# Nanobody substitutions against a DUF2218 protein

The surface this nanobody covers is mostly helix, where arginines stand among hydrophobic side chains, together with an adjoining loop. It belongs to the target, a DUF2218 domain-containing protein from Xanthobacteraceae. All structures and outcomes here are computed predictions, not experimental measurements.

Target sequence: MLQARAVFPTSSGSRYLQQLCKHWSHKFTVEFTPETGRIALGNDRVCRLEATPEHLVMVAEAPDAEALEHLEGVIVRHVQRFAFRENLDAVSWSAPQRN

Starting nanobody (VHH): EVQLVESGGGLVQPGGSLRLSCAASGRTSSLYIMGWFRQAPGQEREFVALIDLEEDTTDYSDSAKGRFTISRDNAKNTVYLQMNSLKPEDTGVYFCAAAAKGKSGKGYWGQGTQVTVSS

Folding the sequences together gives this model.
């Protein structure tokens, strides 16, 4: 299982977290609060979210590097849909790490 | 890489209308969202409107709602901003912006087109 992490600077992290979790609750198993979220996308793919007043932390977990990179892109696309109004800066993910 | 070129700006009286265009070129198949921002002299750039190119949904700033409409040409990599009921407060440089697919979510900006609303 591989994992990567990115930090998205924003004062709206809780709003984006909740919007994303609500959007995906129609398709996947989702658990969330205003500050934390977990989305199980199936096939050992998981998105974890943590919101602070200054950041939205995004964690992607997947079985291999190709699946991980694809999931990272899916997460960013959906977060950017909400965050486009405030931030077009590139997202920087950590190198893949084995759990 | 993607290039964005805005056109359609100009001088217009209060209450008038303008239509802005943004033509995208280069690796445009990677784009999933396009939109408009504006910047008045001495102010920060602010959001105006966006369109999600995959879902074909839109969103607007409070100042744009009811007066501006973002749309796209199905046959071209072009988005438009129809601006109606223009006010002096709408004066500024209007920038096209786009976001590309991928884990970085890379953003692109055009050079801008001037809109001046004055009596």
């Amino acid at each position: 299982m591989l994992q990567a992490r990115a930090v998205f600077p924003t004062s709206s992290g809780s709003r984006y977290l909740q919007q994303l979790c609500k959007h995906w609750s129609h398709k996947f198993t989702v658990e969330f609060t205003p500050e934390t979220g977990r989305i199980a996308l199936g096939n050992d793919r998981v998105c974890r979210l943590e919101a602070t007043p200054e950041h939205l932390v995004m964690v992607a977990e997947a079985p291999d590097a190709e699946a991980l990179e694809h999931l990272e892109g899916v997460i960013v696309r959906h977060v950017q849909r909400f965050a486009f109004r405030e931030n077009l800066d590139a997202v920087s993910w950590s190198a893949p790490q084995r759990n | 890489e993607v290039q964005l070129v805005e056109s359609g700006g100009g001088l217009v009286q209060p209450g008038g209308s303008l239509r802005l265009s943004c033509a995208a070129s280069g690796r445009t198949s990677s784009l999933y969202i396009m939109g408009w921002f504006r910047q008045a002299p001495g102010q920060e750039r602010e959001f105006v409107a966006l369109i999600d190119l995959e879902e074909d949904t839109t969103d607007y700033s409070d100042s744009a709602k009811g007066r501006f409409t973002i749309s796209r040409d199905n046959a071209k990599n072009t988005v438009y901003l129809q601006m109606n009921s223009l006010k002096p407060e709408d004066t500024g440089v209007y920038f096209c912006a786009a976001a590309a697919k991928g884990k970085s979510g890379k953003g692109y900006w055009g050079q801008g087109t001037q809109v001046t609303v004055s009596s």

Residues are numbered sequentially along each chain, without an antibody numbering scheme. Every substitution is in the binder. Each variant is built on and compared with the template, the best design so far, which at first is the starting nanobody.

1. What happens with Ile33Arg in CDR1 and Glu54Asp in CDR2? The variant ranks far worse, and the model cannot place it reliably. In the template, Ile33 lies against target Arg81 and Phe84, while Glu54 forms a salt bridge with target Arg77. Arginine would bring positive charge close to Arg81, and the shorter aspartate may struggle to reach Arg77. Either could account for the result.

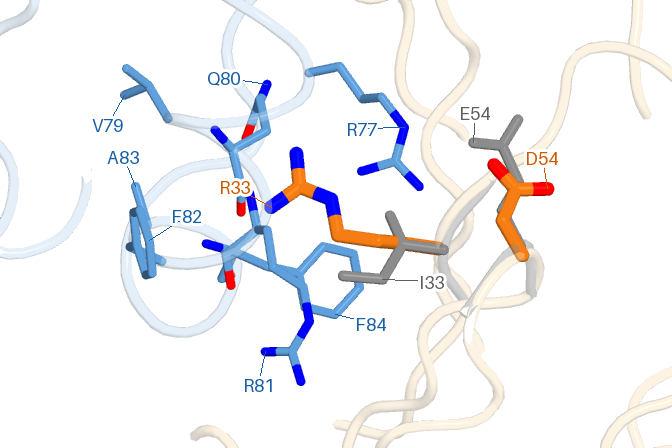
Ile33Arg and Glu54Asp laid onto the template's pose near target Arg77, Arg81 and Phe84, with old side chains gray, new ones orange and target residues blue. These views use one predicted model apiece and draw its polar contacts as dashes; the text counts only contacts that most of the models share.

2. How does Asp52Tyr in CDR2 fare alongside Ser104Ile in CDR3? The predicted effect is strongly negative, with no dependable binding pose. Tyrosine removes the charge that lets Asp52 pair with target Arg77 and Arg81. Ser104 makes a backbone-to-backbone hydrogen bond with target Val91, and a branched isoleucine might disturb that close approach.

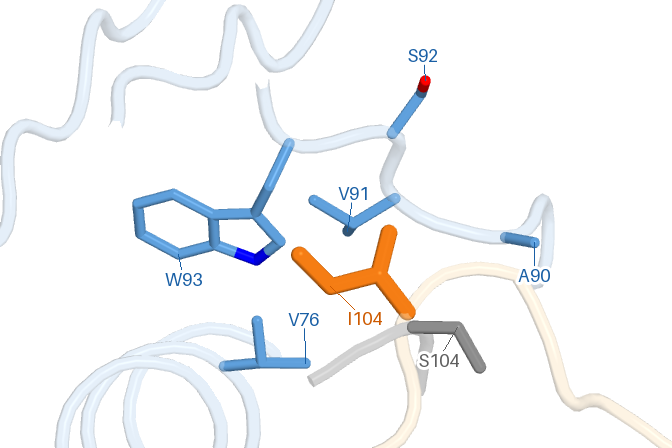
Ser104Ile laid onto the template's pose, near target Ala90, Val91 and Trp93.

3. What follows from Leu50Phe in CDR2 and Gly105Glu in CDR3? By the model, the variant is less likely to bind. Phe50 meets target Phe84 as leucine did. Glu105 gains a salt bridge with target Arg77 and contact with Val76, but glycine's backbone hydrogen bond to target Gln80 disappears. Binder Lys103 also loses its salt bridge with target Glu72 and its hold on Trp93. The new ion pair may come at the expense of how CDR3 sits.

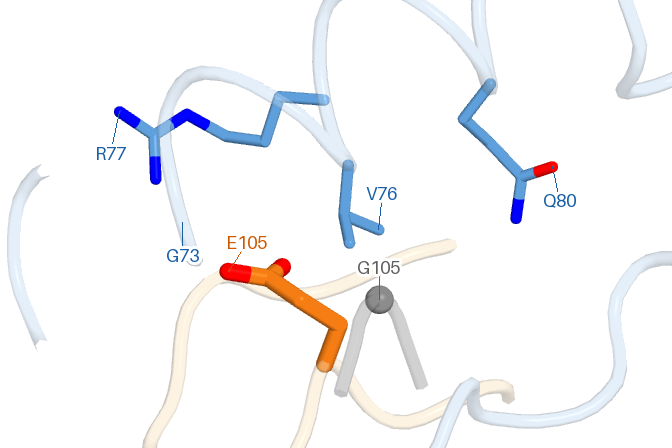
Gly105Glu with target Val76, Arg77 and Gln80.

4. What do Gly102Leu and Ser104Tyr, both in CDR3, do? They are predicted to destabilize the complex greatly, and the binder's placement becomes uncertain. In the template, Gly102 only grazes target Gly73 and Val76, and Ser104 bonds to Val91 through its backbone. Two bulky side chains could crowd this stretch, and losing glycine also restricts the shapes the loop can take.

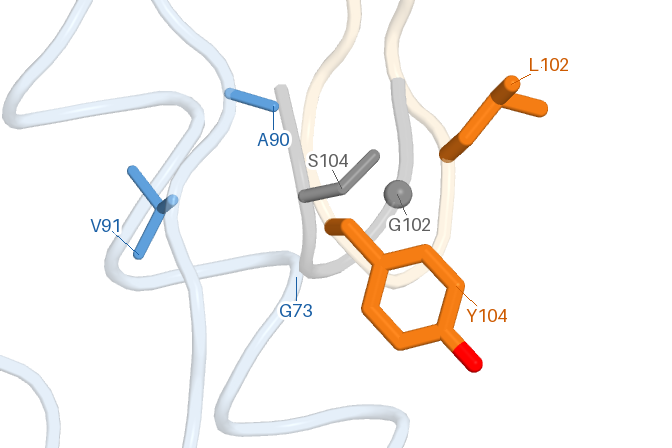
Ser104Tyr and Gly102Leu laid onto the template's pose, near target Gly73, Ala90 and Val91.

5. How do Tyr32Phe in CDR1 and Ala99Leu in CDR3 compare with the template? This variant ranks better and becomes the new template. Phe32 keeps the ring contact with target Arg77. Alanine at 99 reached only target Phe84, whereas leucine also meets Gln80 and Leu88. Fuller hydrophobic coverage plausibly outweighs the loss of binder Asp52's salt bridge with Arg77 and Thr57's hydrogen bond to Arg81, although neither substitution is tested alone.

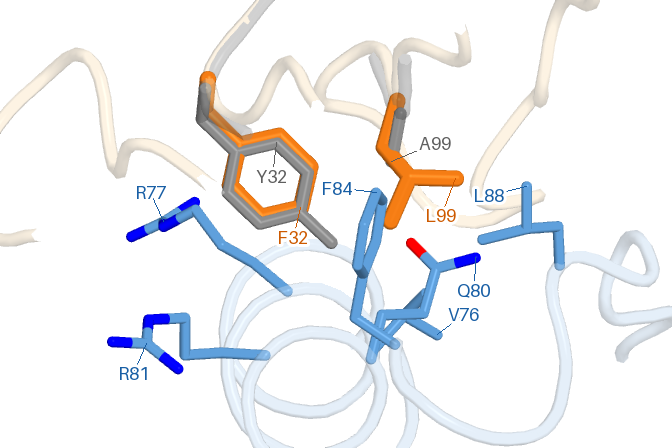
Ala99Leu and Tyr32Phe with target Arg77, Gln80, Phe84 and Leu88.

6. What is the effect of Ile33Gln in CDR1 with Gly107Arg in CDR3? The result is inferior by the score. Gln33 still rests against target Arg81 and Phe84, but is more polar than isoleucine. Arg107 adds hydrogen bonds to target Asn87 and the Phe84 backbone, while binder Leu99 and Trp109 both lose contact with target Leu88. The polar gains apparently fail to repay the lost hydrophobic contact.

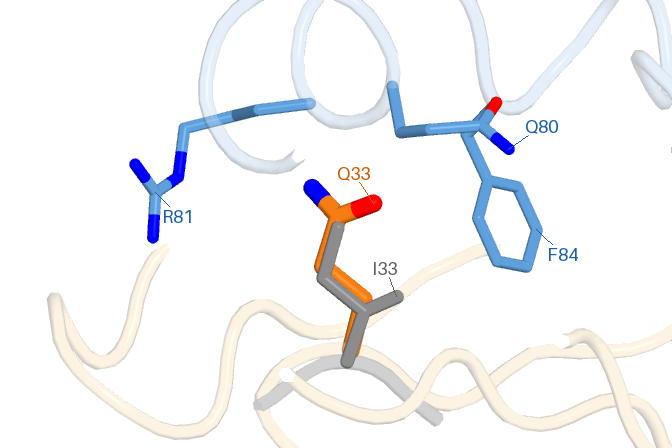
Ile33Gln with target Gln80, Arg81 and Phe84.

7. Where do Gly35Ser in CDR1 and Ser104Arg in CDR3 lead? The variant ranks much worse and adopts a different pose. Position 35, formerly at the fringe of target Phe84, now brushes Arg77. Arg104 gives up the backbone bond to target Val91, instead pairing with Glu72 and hydrogen bonding to the Ser94 backbone. These new bonds belong to another arrangement, so they cannot be treated as additions to the old interface.

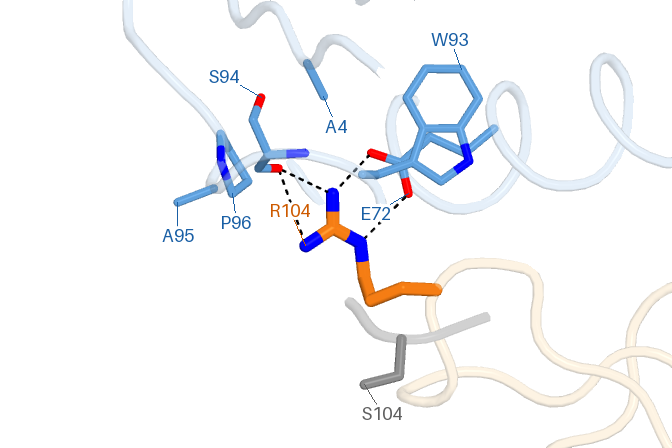
Ser104Arg with the old binder laid onto the new pose, near target Glu72, Trp93 and Ser94.

8. What comes of Asp59Asn in CDR2 and Gly102Ser in CDR3? The predicted effect is negative. Asparagine has nearly the shape of aspartate but no charge, and the salt bridge with target Arg85 becomes a neutral hydrogen bond. Ser102, like glycine, only skims target Gly73 and Val76. The lost charge is a reasonable explanation, though reduced loop flexibility could contribute.

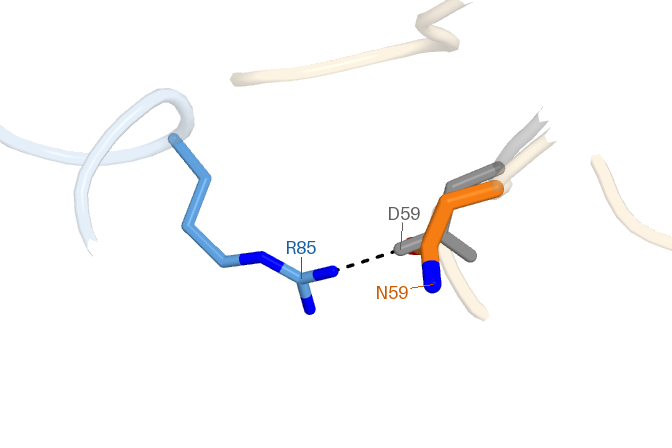
Asp59Asn with target Arg85.

9. How does the model judge Leu50Ile in CDR2 with Gly105Val in CDR3? It finds the variant far less likely to bind and settles on no trustworthy pose. Leu50 lies against target Arg81 and Phe84 in the template, and the Gly105 backbone bonds to target Gln80. Both replacements branch right next to the backbone, which may spoil the fit at either site.

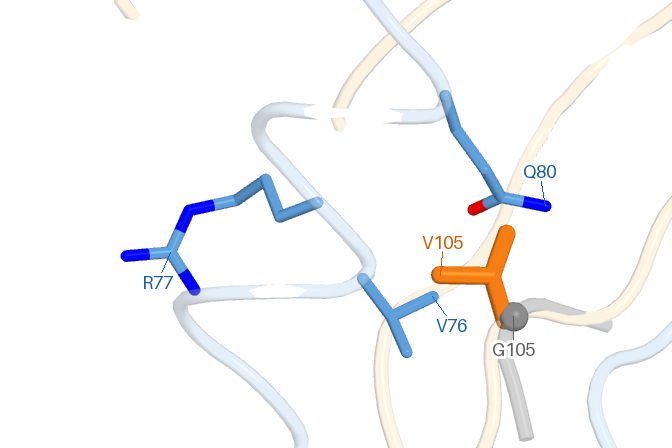
Gly105Val laid onto the template's pose, near target Val76, Arg77 and Gln80.

10. What about Leu99Arg and Ser104Gly in CDR3? The pair is predicted to destabilize the complex. Arg99 stays against target Phe84 and Leu88 and hydrogen bonds to the backbone from Asn87 to Asp89, but leaves Gln80. Gly104 preserves the backbone bond to target Val91. Holding a charge beside hydrophobic residues may be costly, and glycine may loosen the loop.

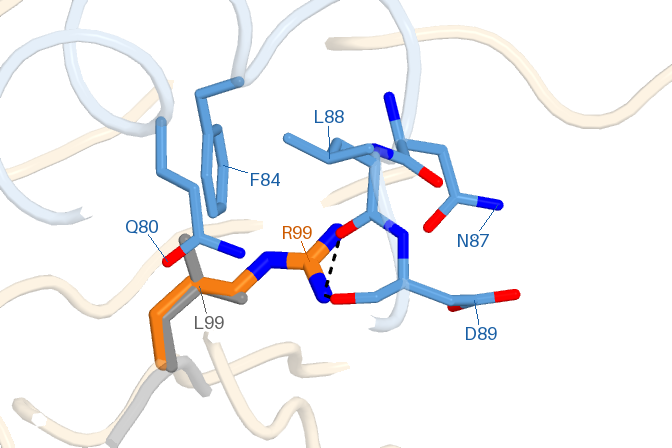
Leu99Arg with target Gln80, Phe84, Asn87, Leu88 and Asp89.

11. What happens when Phe32Tyr in CDR1 accompanies Ser104Thr in CDR3? The variant ranks worse. The restored tyrosine keeps contact with target Arg77 and adds a hydrogen bond to Gln80, and Thr104 retains the backbone bond to Val91. Binder Leu50 loses contact with target Arg81, but the contacts offer no clear explanation for the decline.

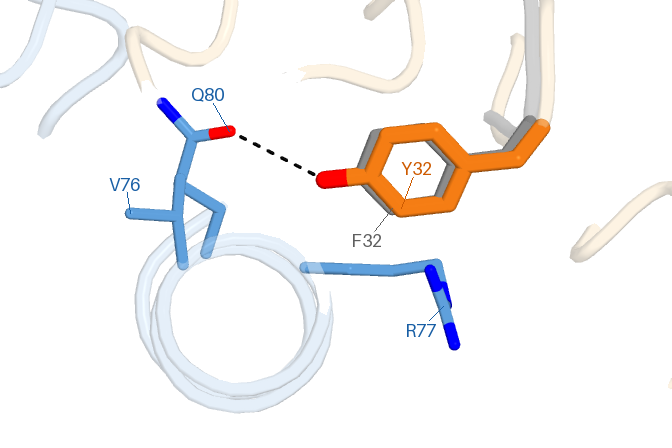
Phe32Tyr with target Val76, Arg77 and Gln80.

12. How do Met34Ser in CDR1 and Glu55Trp in CDR2 perform? They are predicted to stabilize the complex, and both pass into the template. Position 34 remains marginal to target Phe84. Glu55 had no lasting contact, whereas tryptophan lies against target His23, His78 and Arg81, partners that suit a broad aromatic ring. This added surface is the likelier source of the gain, though Ser34 may contribute. Elsewhere, binder Ile33 and Leu50 leave target Arg81 as Phe32 reaches it, and binder Tyr60 loses its backbone bond to Arg85.

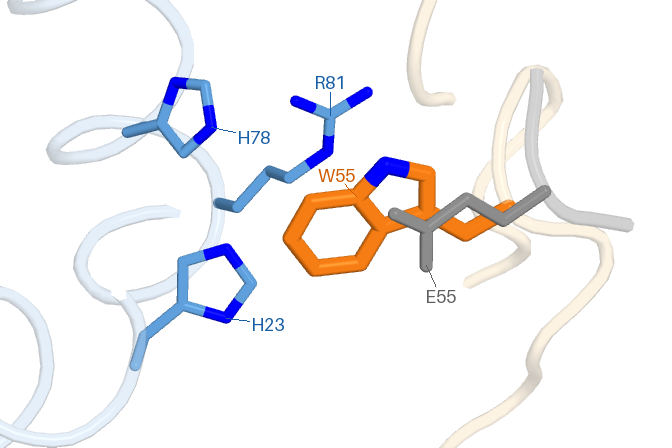
Glu55Trp with target His23, His78 and Arg81.

13. What do Leu50Arg and Glu54Tyr do in CDR2? The variant is far inferior by the score, and its position on the target is unresolved. In the template, Leu50 touches target Phe84 and Arg85, and Glu54 forms salt bridges with Arg77 and Arg81. Adding a positive charge while removing a negative one probably suits this arginine-rich helix poorly.

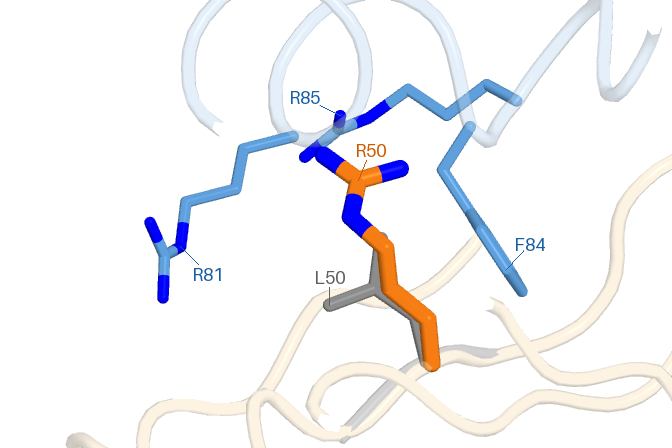
Leu50Arg laid onto the template's pose, near target Arg81, Phe84 and Arg85.

14. How does Leu50Ile in CDR2 fare with Lys101Tyr in CDR3? The predicted effect is strongly negative. Ile50 keeps contact with target Phe84 but loses Arg85. Tyr101 rests against target Arg77, which lysine only brushed. These modest changes hardly explain so large a drop. Ile50 also appears in variant 9, which casts suspicion on it without isolating its effect.

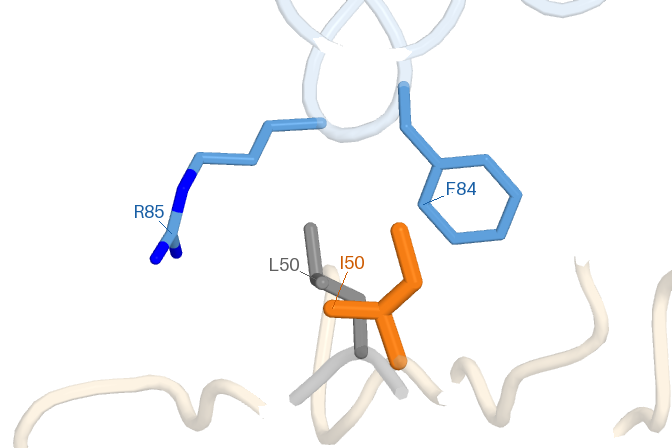
Leu50Ile with target Phe84 and Arg85.

15. What results from Leu53Phe in CDR2 and Ala97Val in CDR3? The variant is superior by the score and takes over as the template. Position 53 has no persistent target contact before or after. Valine fits against target Phe84 and Leu88, which alanine scarcely reached, so it may fill a gap, though an indirect effect of Phe53 remains possible. Binder Trp55 exchanges target His78 for Phe82, and binder Tyr60 regains its backbone bond to Arg85.

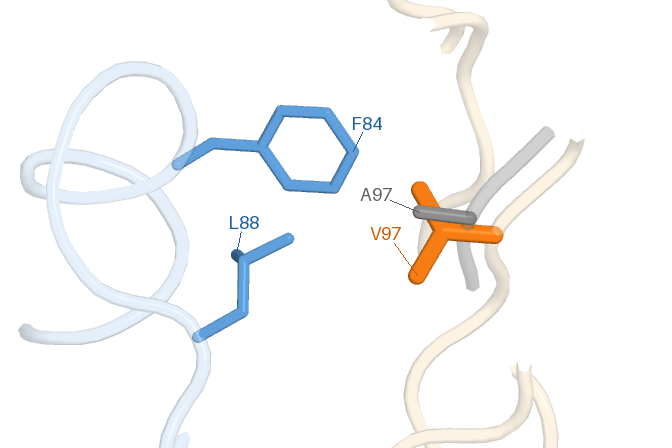
Ala97Val with target Phe84 and Leu88.

16. What is the outcome of Asp52Gly and Trp55Ser in CDR2? The variant ranks far worse, and its pose shifts. Neither small residue keeps a stable contact, so Asp52's salt bridge with target Arg81 and Trp55's contacts with His23, Arg81 and Phe82 all vanish. Binder Ile33 and Phe47 also come away from target Phe84. This suggests that one or both of the original side chains help position the whole binder.

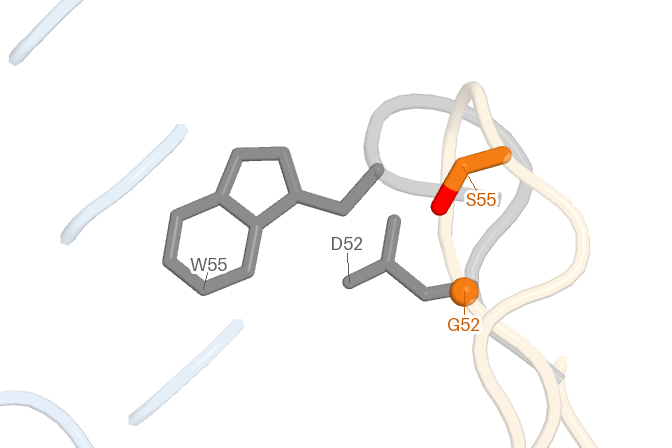
Trp55Ser and Asp52Gly with the old binder laid onto the new pose, with no target residue close enough to be drawn.

17. How do Glu54Lys in CDR2 and Lys103Arg in CDR3 turn out? The variant is much less likely to bind, by the model, which finds no reliable placement. Lys54 reverses the charge that paired with target Arg77 and Arg81, making repulsion a likely cause. Arg103 preserves charge, but its broader tip might fit differently where lysine lies against target Glu69, Glu72 and Trp93.

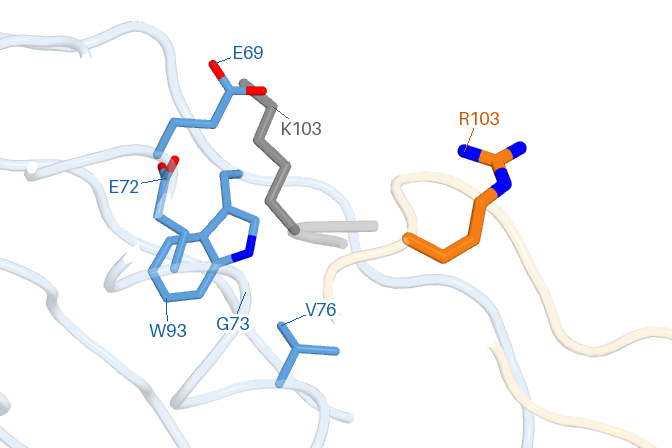
Lys103Arg laid onto the template's pose, near target Glu69, Glu72 and Trp93.

18. What do Phe32Leu in CDR1 and Leu99Ile in CDR3 bring? They are predicted to destabilize the complex substantially. Leu32 keeps target Arg77 but loses Arg81, and has no flat ring to offer either arginine. Ile99 retains target Gln80 and Phe84 and adds Leu88, while binder Trp55 slips from target Phe82 to His78. Side-chain shape may matter here, but the contacts do not fully explain the size of the loss.

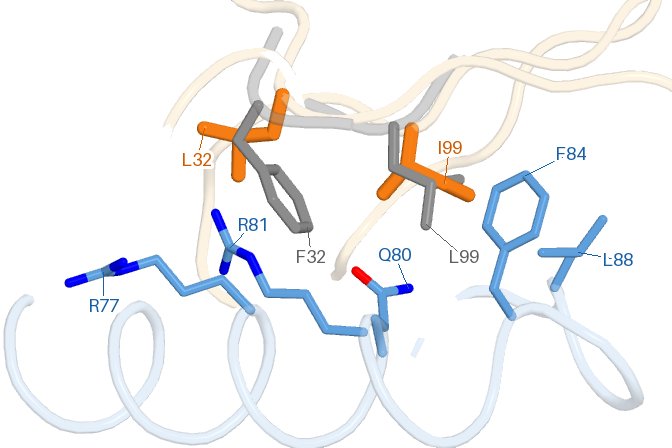
Leu99Ile and Phe32Leu with target Arg77, Gln80, Arg81, Phe84 and Leu88.

The best design overall is variant 15, which carries Tyr32Phe, Met34Ser, Leu53Phe, Glu55Trp, Ala97Val and Ala99Leu. It ranks far better than the starting nanobody, and its interface is predicted with confidence.

Final sequence: EVQLVESGGGLVQPGGSLRLSCAASGRTSSLFISGWFRQAPGQEREFVALIDFEWDTTDYSDSAKGRFTISRDNAKNTVYLQMNSLKPEDTGVYFCVALAKGKSGKGYWGQGTQVTVSS

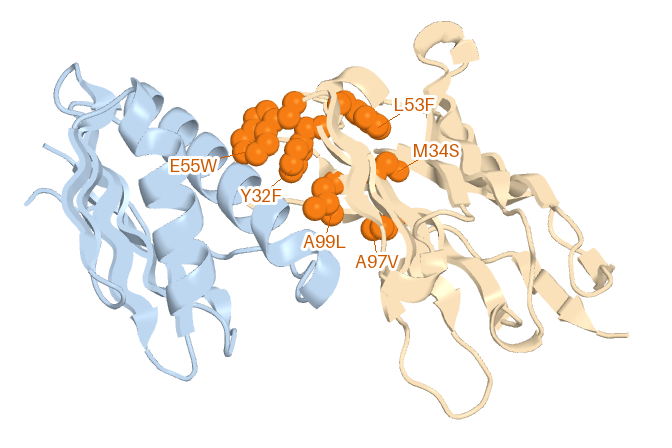
The whole final complex, with the target pale blue, the binder pale orange and the side chains that differ from the start as orange spheres.

What does this target want from a binder? Since the substitutions come in pairs, preferences at single positions are inferences. The predictions favor hydrophobic cover over target Phe84 and Leu88, supplied by binder Ile33, Leu50, Val97 and Leu99 together with framework Phe37, Phe47 and Trp109. Shape appears to count, as variants with isoleucine in place of leucine at 50 or 99 rank far worse.

For target Arg77, Arg81 and Arg85, the predictions favor acidic partners at binder positions 52, 54 and 59, along with aromatic rings: Phe32 against Arg77 and Arg81, and Trp55 against His23, Arg81 and Phe82. In CDR3 they favor keeping Gly102, Lys103, Ser104 and Gly105, a stretch whose backbone bonds to target Gln80, Val91 and Trp93.

The changes to avoid, by these predictions, are removing the CDR2 acids at 52, 54 and 59, placing positive charge at 33, 50, 54 or 99, and adding bulk at 102, 104 or 105. A new hydrogen bond or salt bridge is unlikely to help if it displaces the hydrophobic contacts or backbone bonds already in place.